# Substitutions in a minibinder against a Eubacteriales protein

The target is a predicted transcriptional regulator from Eubacteriales, or possibly one domain of it.

Target sequence: MIKYDRFWVTMKERGITQYDLYEHYEITRSLLDRLRKNKNIEIFTIDRLCSILHCDIEDIVEHIPDPDEMNNNPKEISEKNSSSSENKKNSL

Starting binder: MLSEKEFHILLNEYMAEGDKEKFKEAYPEQKEPIRERLKKAKGKEKAALKALLEDWEDALEFFESNS

Here is the predicted structure of the unmutated complex.
């Protein structure tokens, strides 16, 4: 699952406020509401936020492994066997 | 008295910390000065204070729903 808790920390570290985003960077309140609620955010919007905050994607977005990734699961075994193959990059 | 920007910076600190109880305790105290200034504000300042107040209210909703 995807969380944006790091975004708020990065905002504080960079000294950028929600007001700065509205007034100077054309960021909408709707976008900030989606960030608060850990909703779907377009990757190009994440790119804009990185440019504004002078940070990298991992300073905004966090992937939390699903329970099946923490448990014994057949996909993990397949990924190990084909670590250099397209299976790890089999997202379209 | 805090400026509009300083109120946004303070809000940002609460969002980064993520402490629901701390924010809820502070919310009434920080909301009141903003409301008082909004009553006296005109033009662009009024619009900015309305946006500021809405941001504090949205943050309260966030903390109450993300228990």

All structures and changes in binding described here are computed predictions, and none has been checked by measurement.

## F62W

Q: What does F62W, in the binder's third helix, do to the starting design?

A: It is computed to be neutral, so the starting design remains the current lead. F62 rests against target R36. Tryptophan keeps that contact and adds a hydrogen bond to the R36 backbone, but binder E54 loses a backbone hydrogen bond with target R29, which may offset the gain.

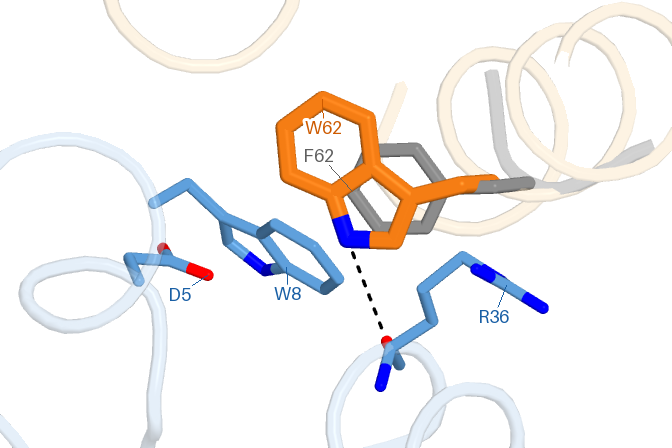
F62W near target D5, W8 and R36, with the old side chain gray, the new one orange and target residues blue. Throughout, dashed lines are the polar contacts of just the one model drawn; only those that persist from model to model count as bonds in the text.

## E54L

Q: How does E54L, also in the third helix, fare?

A: The computed effect is neutral, and E54 stays. Leucine gives up glutamate's salt bridge to target R29 but keeps the backbone hydrogen bond and lies against the arginine. Nonpolar contact may be standing in for charge pairing.

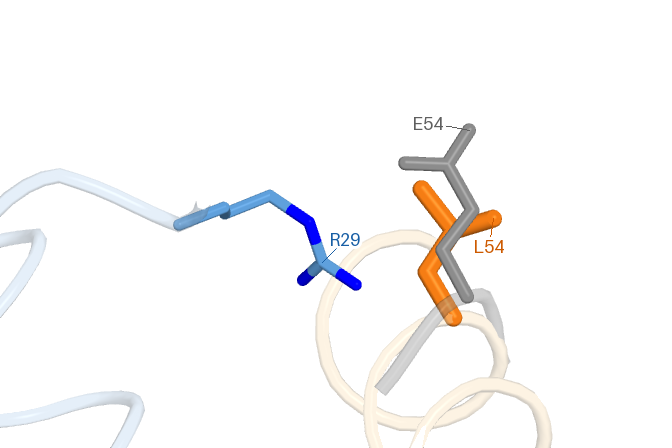
E54L beside target R29.

## D55N

Q: What follows from D55N at the neighboring binder position?

A: This substitution is computed to be unfavorable and is dropped. D55 touches and hydrogen-bonds to target Y22 and forms a salt bridge with R29. With asparagine, the binder cannot be placed reliably. The two side chains are similar in shape, suggesting that negative charge matters here.

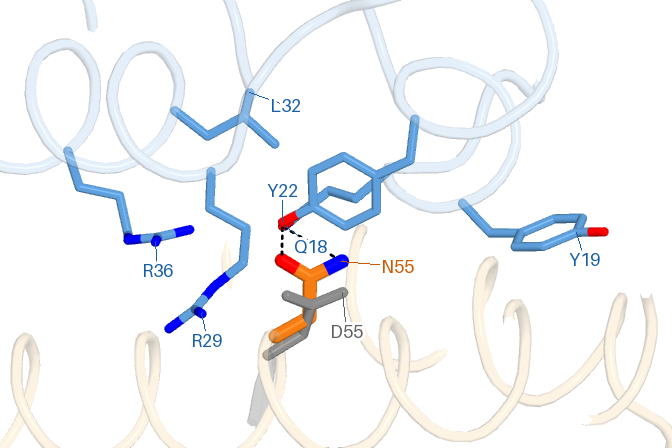
D55N among target Q18, Y19, Y22, R29, L32 and R36.

## E61Y

Q: What is the effect of E61Y, late in the binder's third helix?

A: It is computed to be unfavorable, so E61 stays. Glutamate only grazes target K37, yet the tyrosine candidate has no dependable binding pose. So faint a contact explains little, though losing a negative charge near lysine could contribute.

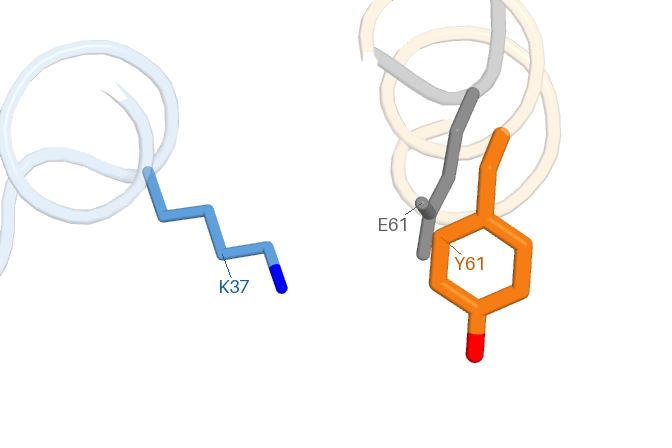
E61Y beside target K37.

## K5R

Q: How does K5R, in the binder's first helix, compare with the current lead?

A: K5R is computed to be favorable and is carried forward. Lysine scarcely reaches target D20, whereas arginine forms a salt bridge with it and hydrogen-bonds to the backbone of target G15. Its broad, charged tip plausibly suits this loop and the adjoining helix. Binder E54 loses its backbone hydrogen bond with target R29.

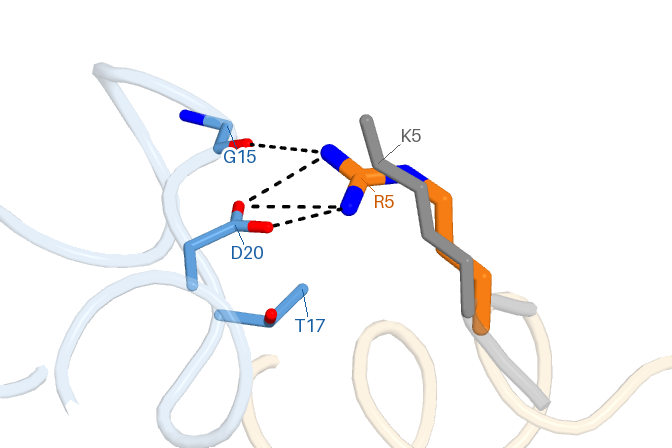
K5R near target G15, T17 and D20.

## D55E

Q: What happens with D55E in the third helix?

A: The change is computed to be neutral, and D55 is retained. Aspartate's hydrogen bond to target Y22 and salt bridge with R29 give way to packing against Q18 and Y22 and a hydrogen bond to the Y19 backbone. Taken with D55N, this suggests that an acidic side chain matters more than that particular salt bridge.

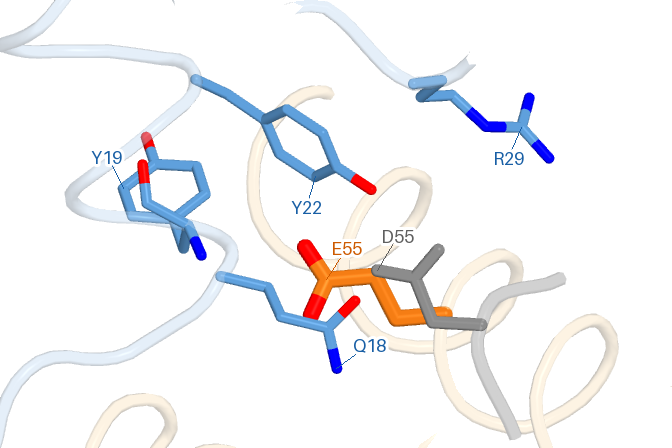
D55E among target Q18, Y19, Y22 and R29.

## H8Q

Q: Does H8Q, in the first helix, alter predicted binding?

A: It is computed to make essentially no difference and is not adopted. Histidine and glutamine both lie against target T17 and Y19, so the ring appears dispensable.

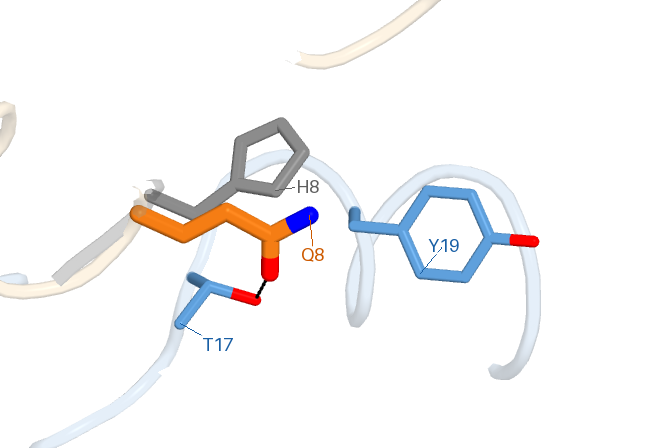
H8Q beside target T17 and Y19.

## A16R

Q: How does the binder respond to A16R in its first helix?

A: The substitution is computed to be strongly unfavorable, and A16 stays. Alanine nestles against target V9 and K12, while arginine leaves the binder's placement uncertain. A long side chain probably lacks room, and its positive charge may also be repelled by K12.

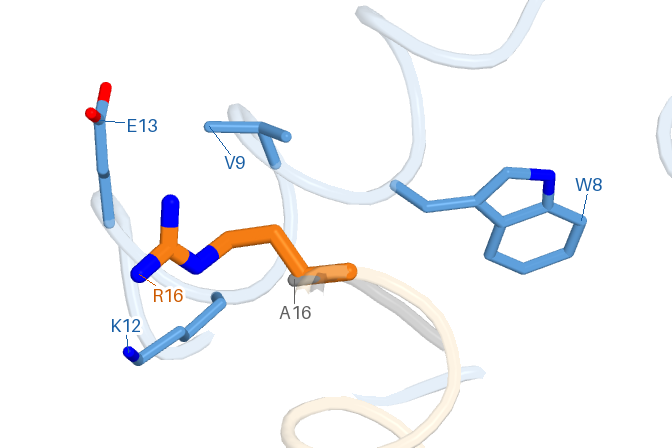
A16R laid onto the earlier design's pose, with target W8, V9, K12 and E13.

## A16Y

Q: What about A16Y at the same position?

A: This too is computed to be strongly unfavorable and is discarded. Alanine's fit against target V9 and K12 again gives way to an unreliable pose. Since tyrosine is uncharged, bulk is the likelier problem shared by both candidates.

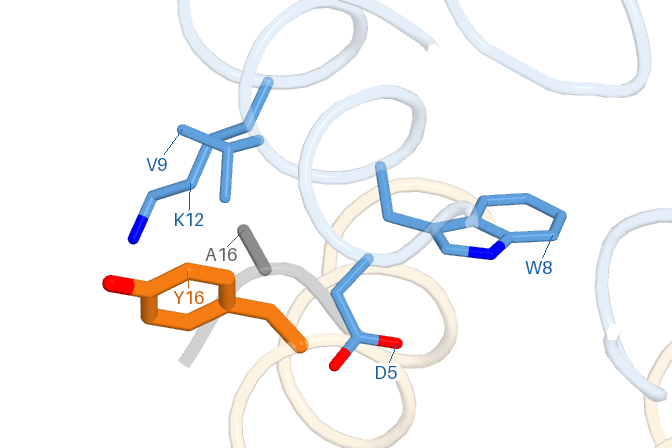
A16Y near target D5, W8, V9 and K12.

## R5G/M15F

Q: What comes of combining R5G/M15F in the first helix?

A: The pair is computed to be strongly unfavorable, leaving the current lead in place. Binder R5 engages target G15 and D20, and binder M15 lies against target W8 and R36. No trustworthy pose emerges once both are replaced. Glycine removes a side chain and can weaken a helix, while phenylalanine is stiffer than methionine, but their effects cannot be separated.

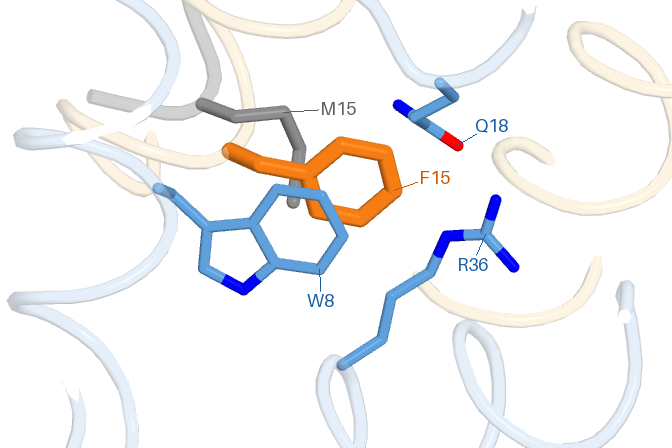
M15F near target W8, Q18 and R36.

## I9L

Q: How does I9L, in the first helix, turn out?

A: It is computed to be favorable and joins K5R in the current lead. Isoleucine touches target T17, while leucine reaches G15 as well, and binder R5 now also settles against T17. Branching farther from the backbone may let leucine cover this loop better.

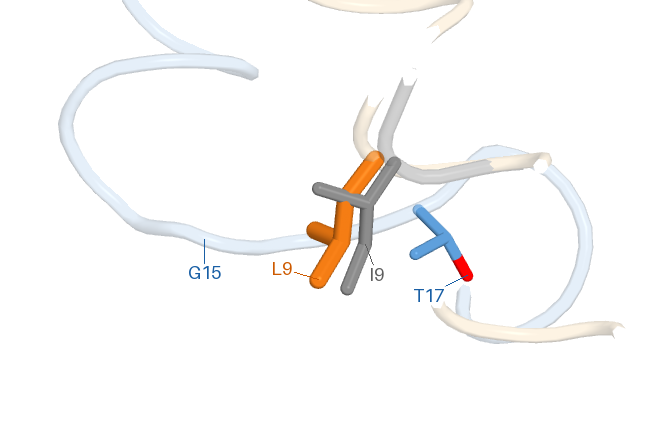
I9L beside target G15 and T17.

## L9H

Q: What does L9H then do at that position?

A: The computed effect is unfavorable, so L9 stays. Histidine still touches target G15 and T17, but binder R5 loses its hydrogen bond to G15 and its contact with T17. Binder E54 regains its backbone hydrogen bond with target R29. A flat, polar ring seems to suit the loop less well than leucine.

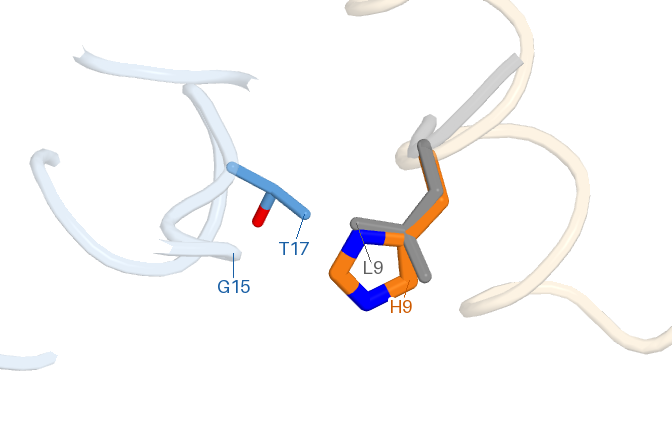
L9H beside target G15 and T17.

## H8Q/P33G

Q: How does H8Q/P33G, spanning the binder's first and second helices, compare?

A: Together they are computed to be neutral, and neither is kept. In the current lead, H8 touches target T17. Glutamine keeps that contact, adds a hydrogen bond to T17 and reaches Y19, while binder R5 loses touch with T17. Neither proline nor glycine at binder position 33 contacts the target consistently.

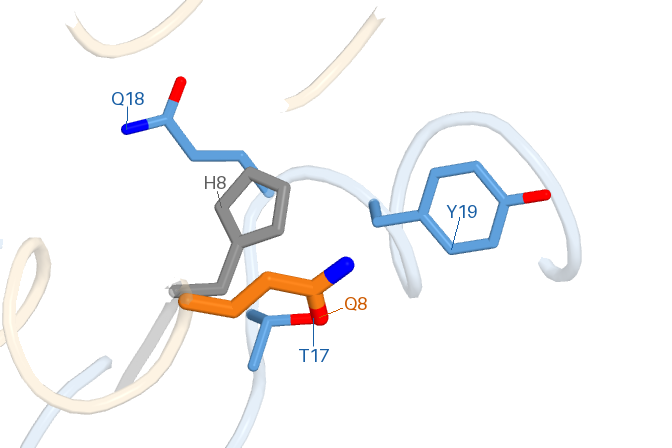
H8Q near target T17, Q18 and Y19.

## A47R

Q: What results from A47R in the third helix?

A: Binding is computed to be about the same, and A47 remains. Both alanine and arginine merely brush target Y19, so the longer side chain apparently finds no useful partner.

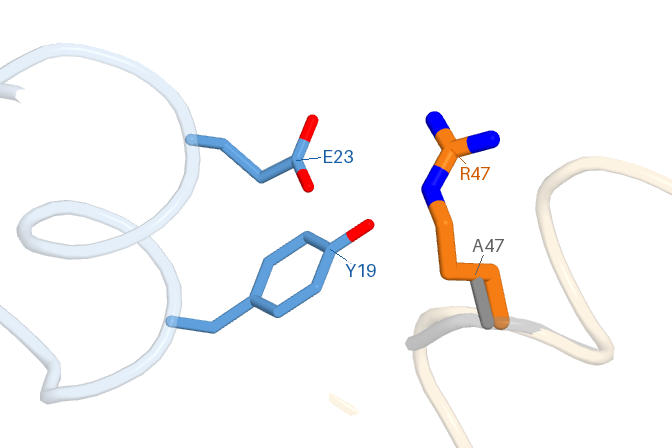
A47R near target Y19 and E23.

## A51I/F62Y

Q: What is the outcome of A51I/F62Y, both in the third helix?

A: This candidate is computed to be favorable, and both substitutions enter the current lead. A51 touches target Y19, whereas isoleucine spans Y19 and Y22. Y62 rests against target R36, as F62 did. Extra nonpolar contact with the two target tyrosines is a plausible explanation, but neither substitution is tested alone.

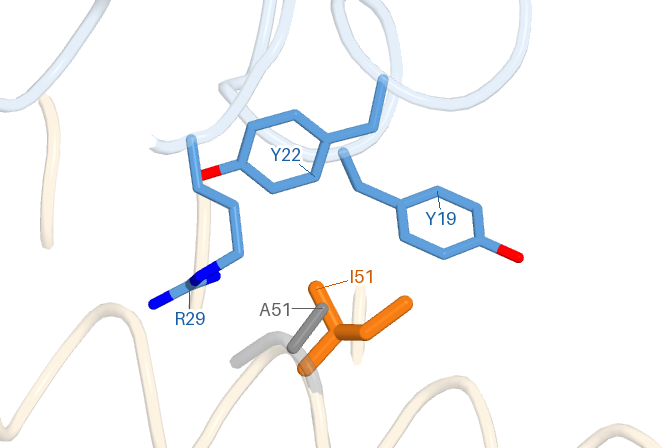
A51I near target Y19, Y22 and R29.

## A48I

Q: How does A48I, a helical turn from binder position 51, perform?

A: It is computed to be neutral and is set aside. Isoleucine lies against target Y19 just as alanine does, and the added bulk reaches no new partner.

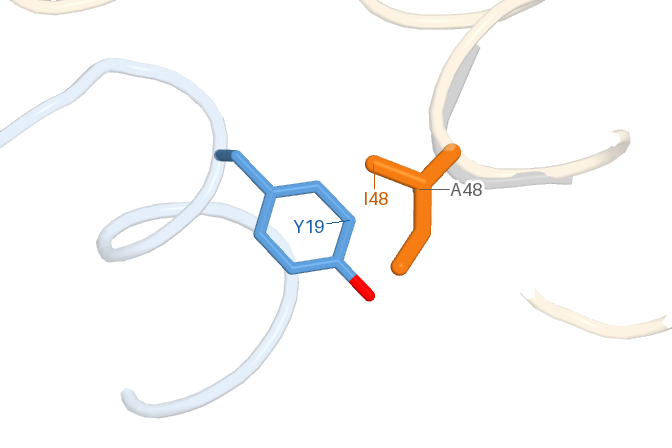
A48I beside target Y19.

## N12W

Q: What does N12W, in the first helix, do to predicted binding?

A: It is computed to be strongly unfavorable, so N12 is kept. Asparagine fits against target M11 and K12 and hydrogen-bonds to the I16 backbone. With tryptophan, the pose becomes uncertain. The large ring probably cannot fit this space or reproduce the amide's hydrogen bond.

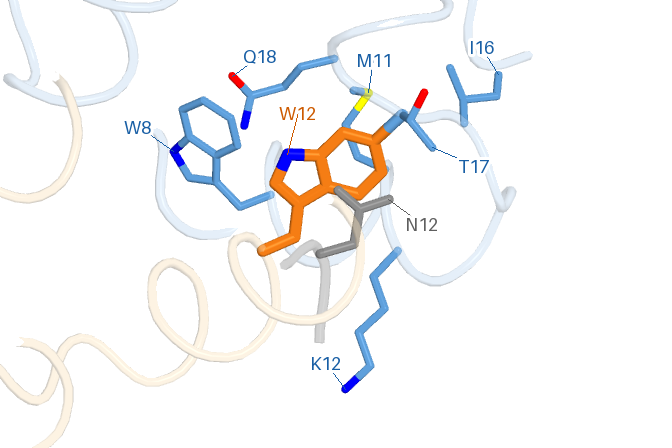
N12W among target W8, M11, K12, I16, T17 and Q18.

## R5Q

Q: Where does R5Q, in the first helix, leave the design?

A: It is computed to be neutral, and R5 stays. Arginine hydrogen-bonds to the target's G15 backbone, touches T17 and pairs with D20, while glutamine only skims T17. The contacts do not explain why losing these costs so little. They may be dispensable in the current lead, despite the earlier gain from K5R.

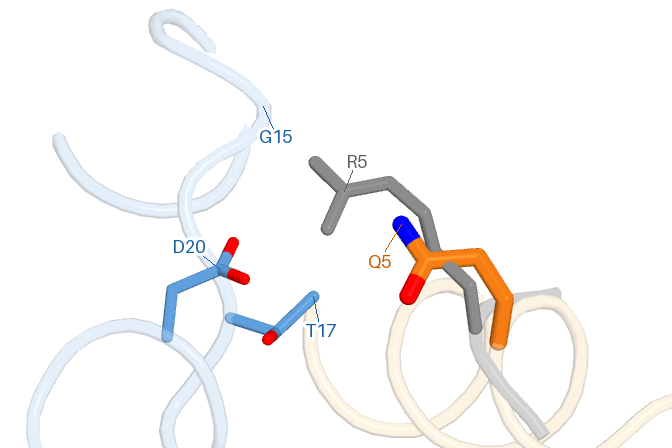
R5Q near target G15, T17 and D20.

## A48K

Q: What does A48K bring to the third helix?

A: A48K is computed to be favorable and is carried forward. Lysine rests against target Y19, as alanine and isoleucine do, so the contacts do not account for the difference. Its flexible chain and positive charge may suit the tyrosine ring, but that is conjecture.

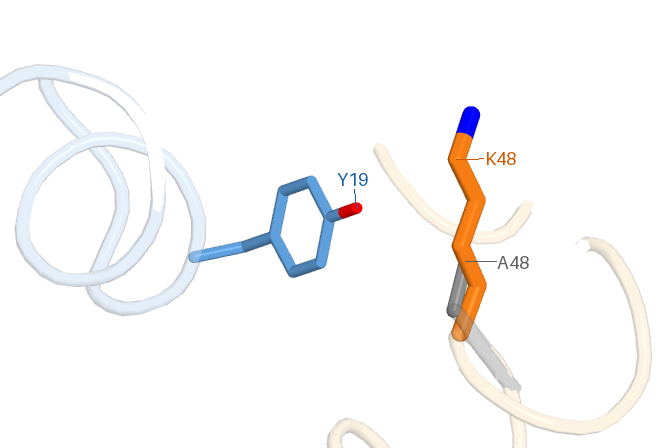
A48K beside target Y19.

## The final design

The best design carries K5R/I9L/A48K/A51I/F62Y. It is computed to be strongly favorable relative to the start, and its interface is predicted with confidence.

Final binder: MLSEREFHLLLNEYMAEGDKEKFKEAYPEQKEPIRERLKKAKGKEKAKLKILLEDWEDALEYFESNS

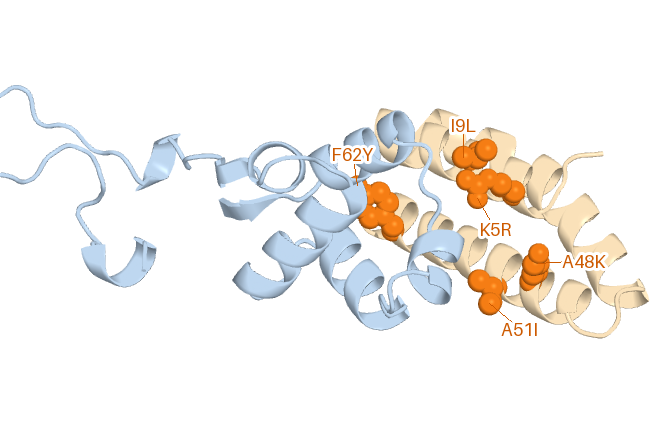
The final complex, with the target pale blue, the binder pale orange and side chains that differ from the start as orange spheres.

## What this target wants from a binder

The binder's first and third helices carry the modelled interface. In the first, the predictions favor small residues close to the target: A16 against target V9 and K12, and N12 bonded to the target's I16 backbone. Leucine at binder position 9 suits the target's G15 and T17 loop better than isoleucine or histidine. Arginine is preferred to lysine at position 5, though glutamine does about as well in a later lead, and position 8 accepts histidine or glutamine. Binder M15 covers target W8 and R36, but is never changed alone.

In the third helix, the predictions favor lysine at position 48, against target Y19. They also favor the combination of I51, against target Y19 and Y22, and Y62, against target R36. Binder E54, D55 and D58 pair with target R29, and D58 also with R36. Position 55 appears to need an acid, whereas 54 tolerates leucine and 58 is untested.

The predictions argue most strongly against bulky residues at binder positions 12 and 16 and against R5G/M15F together. They also disfavor histidine at 9, asparagine at 55 and tyrosine at 61.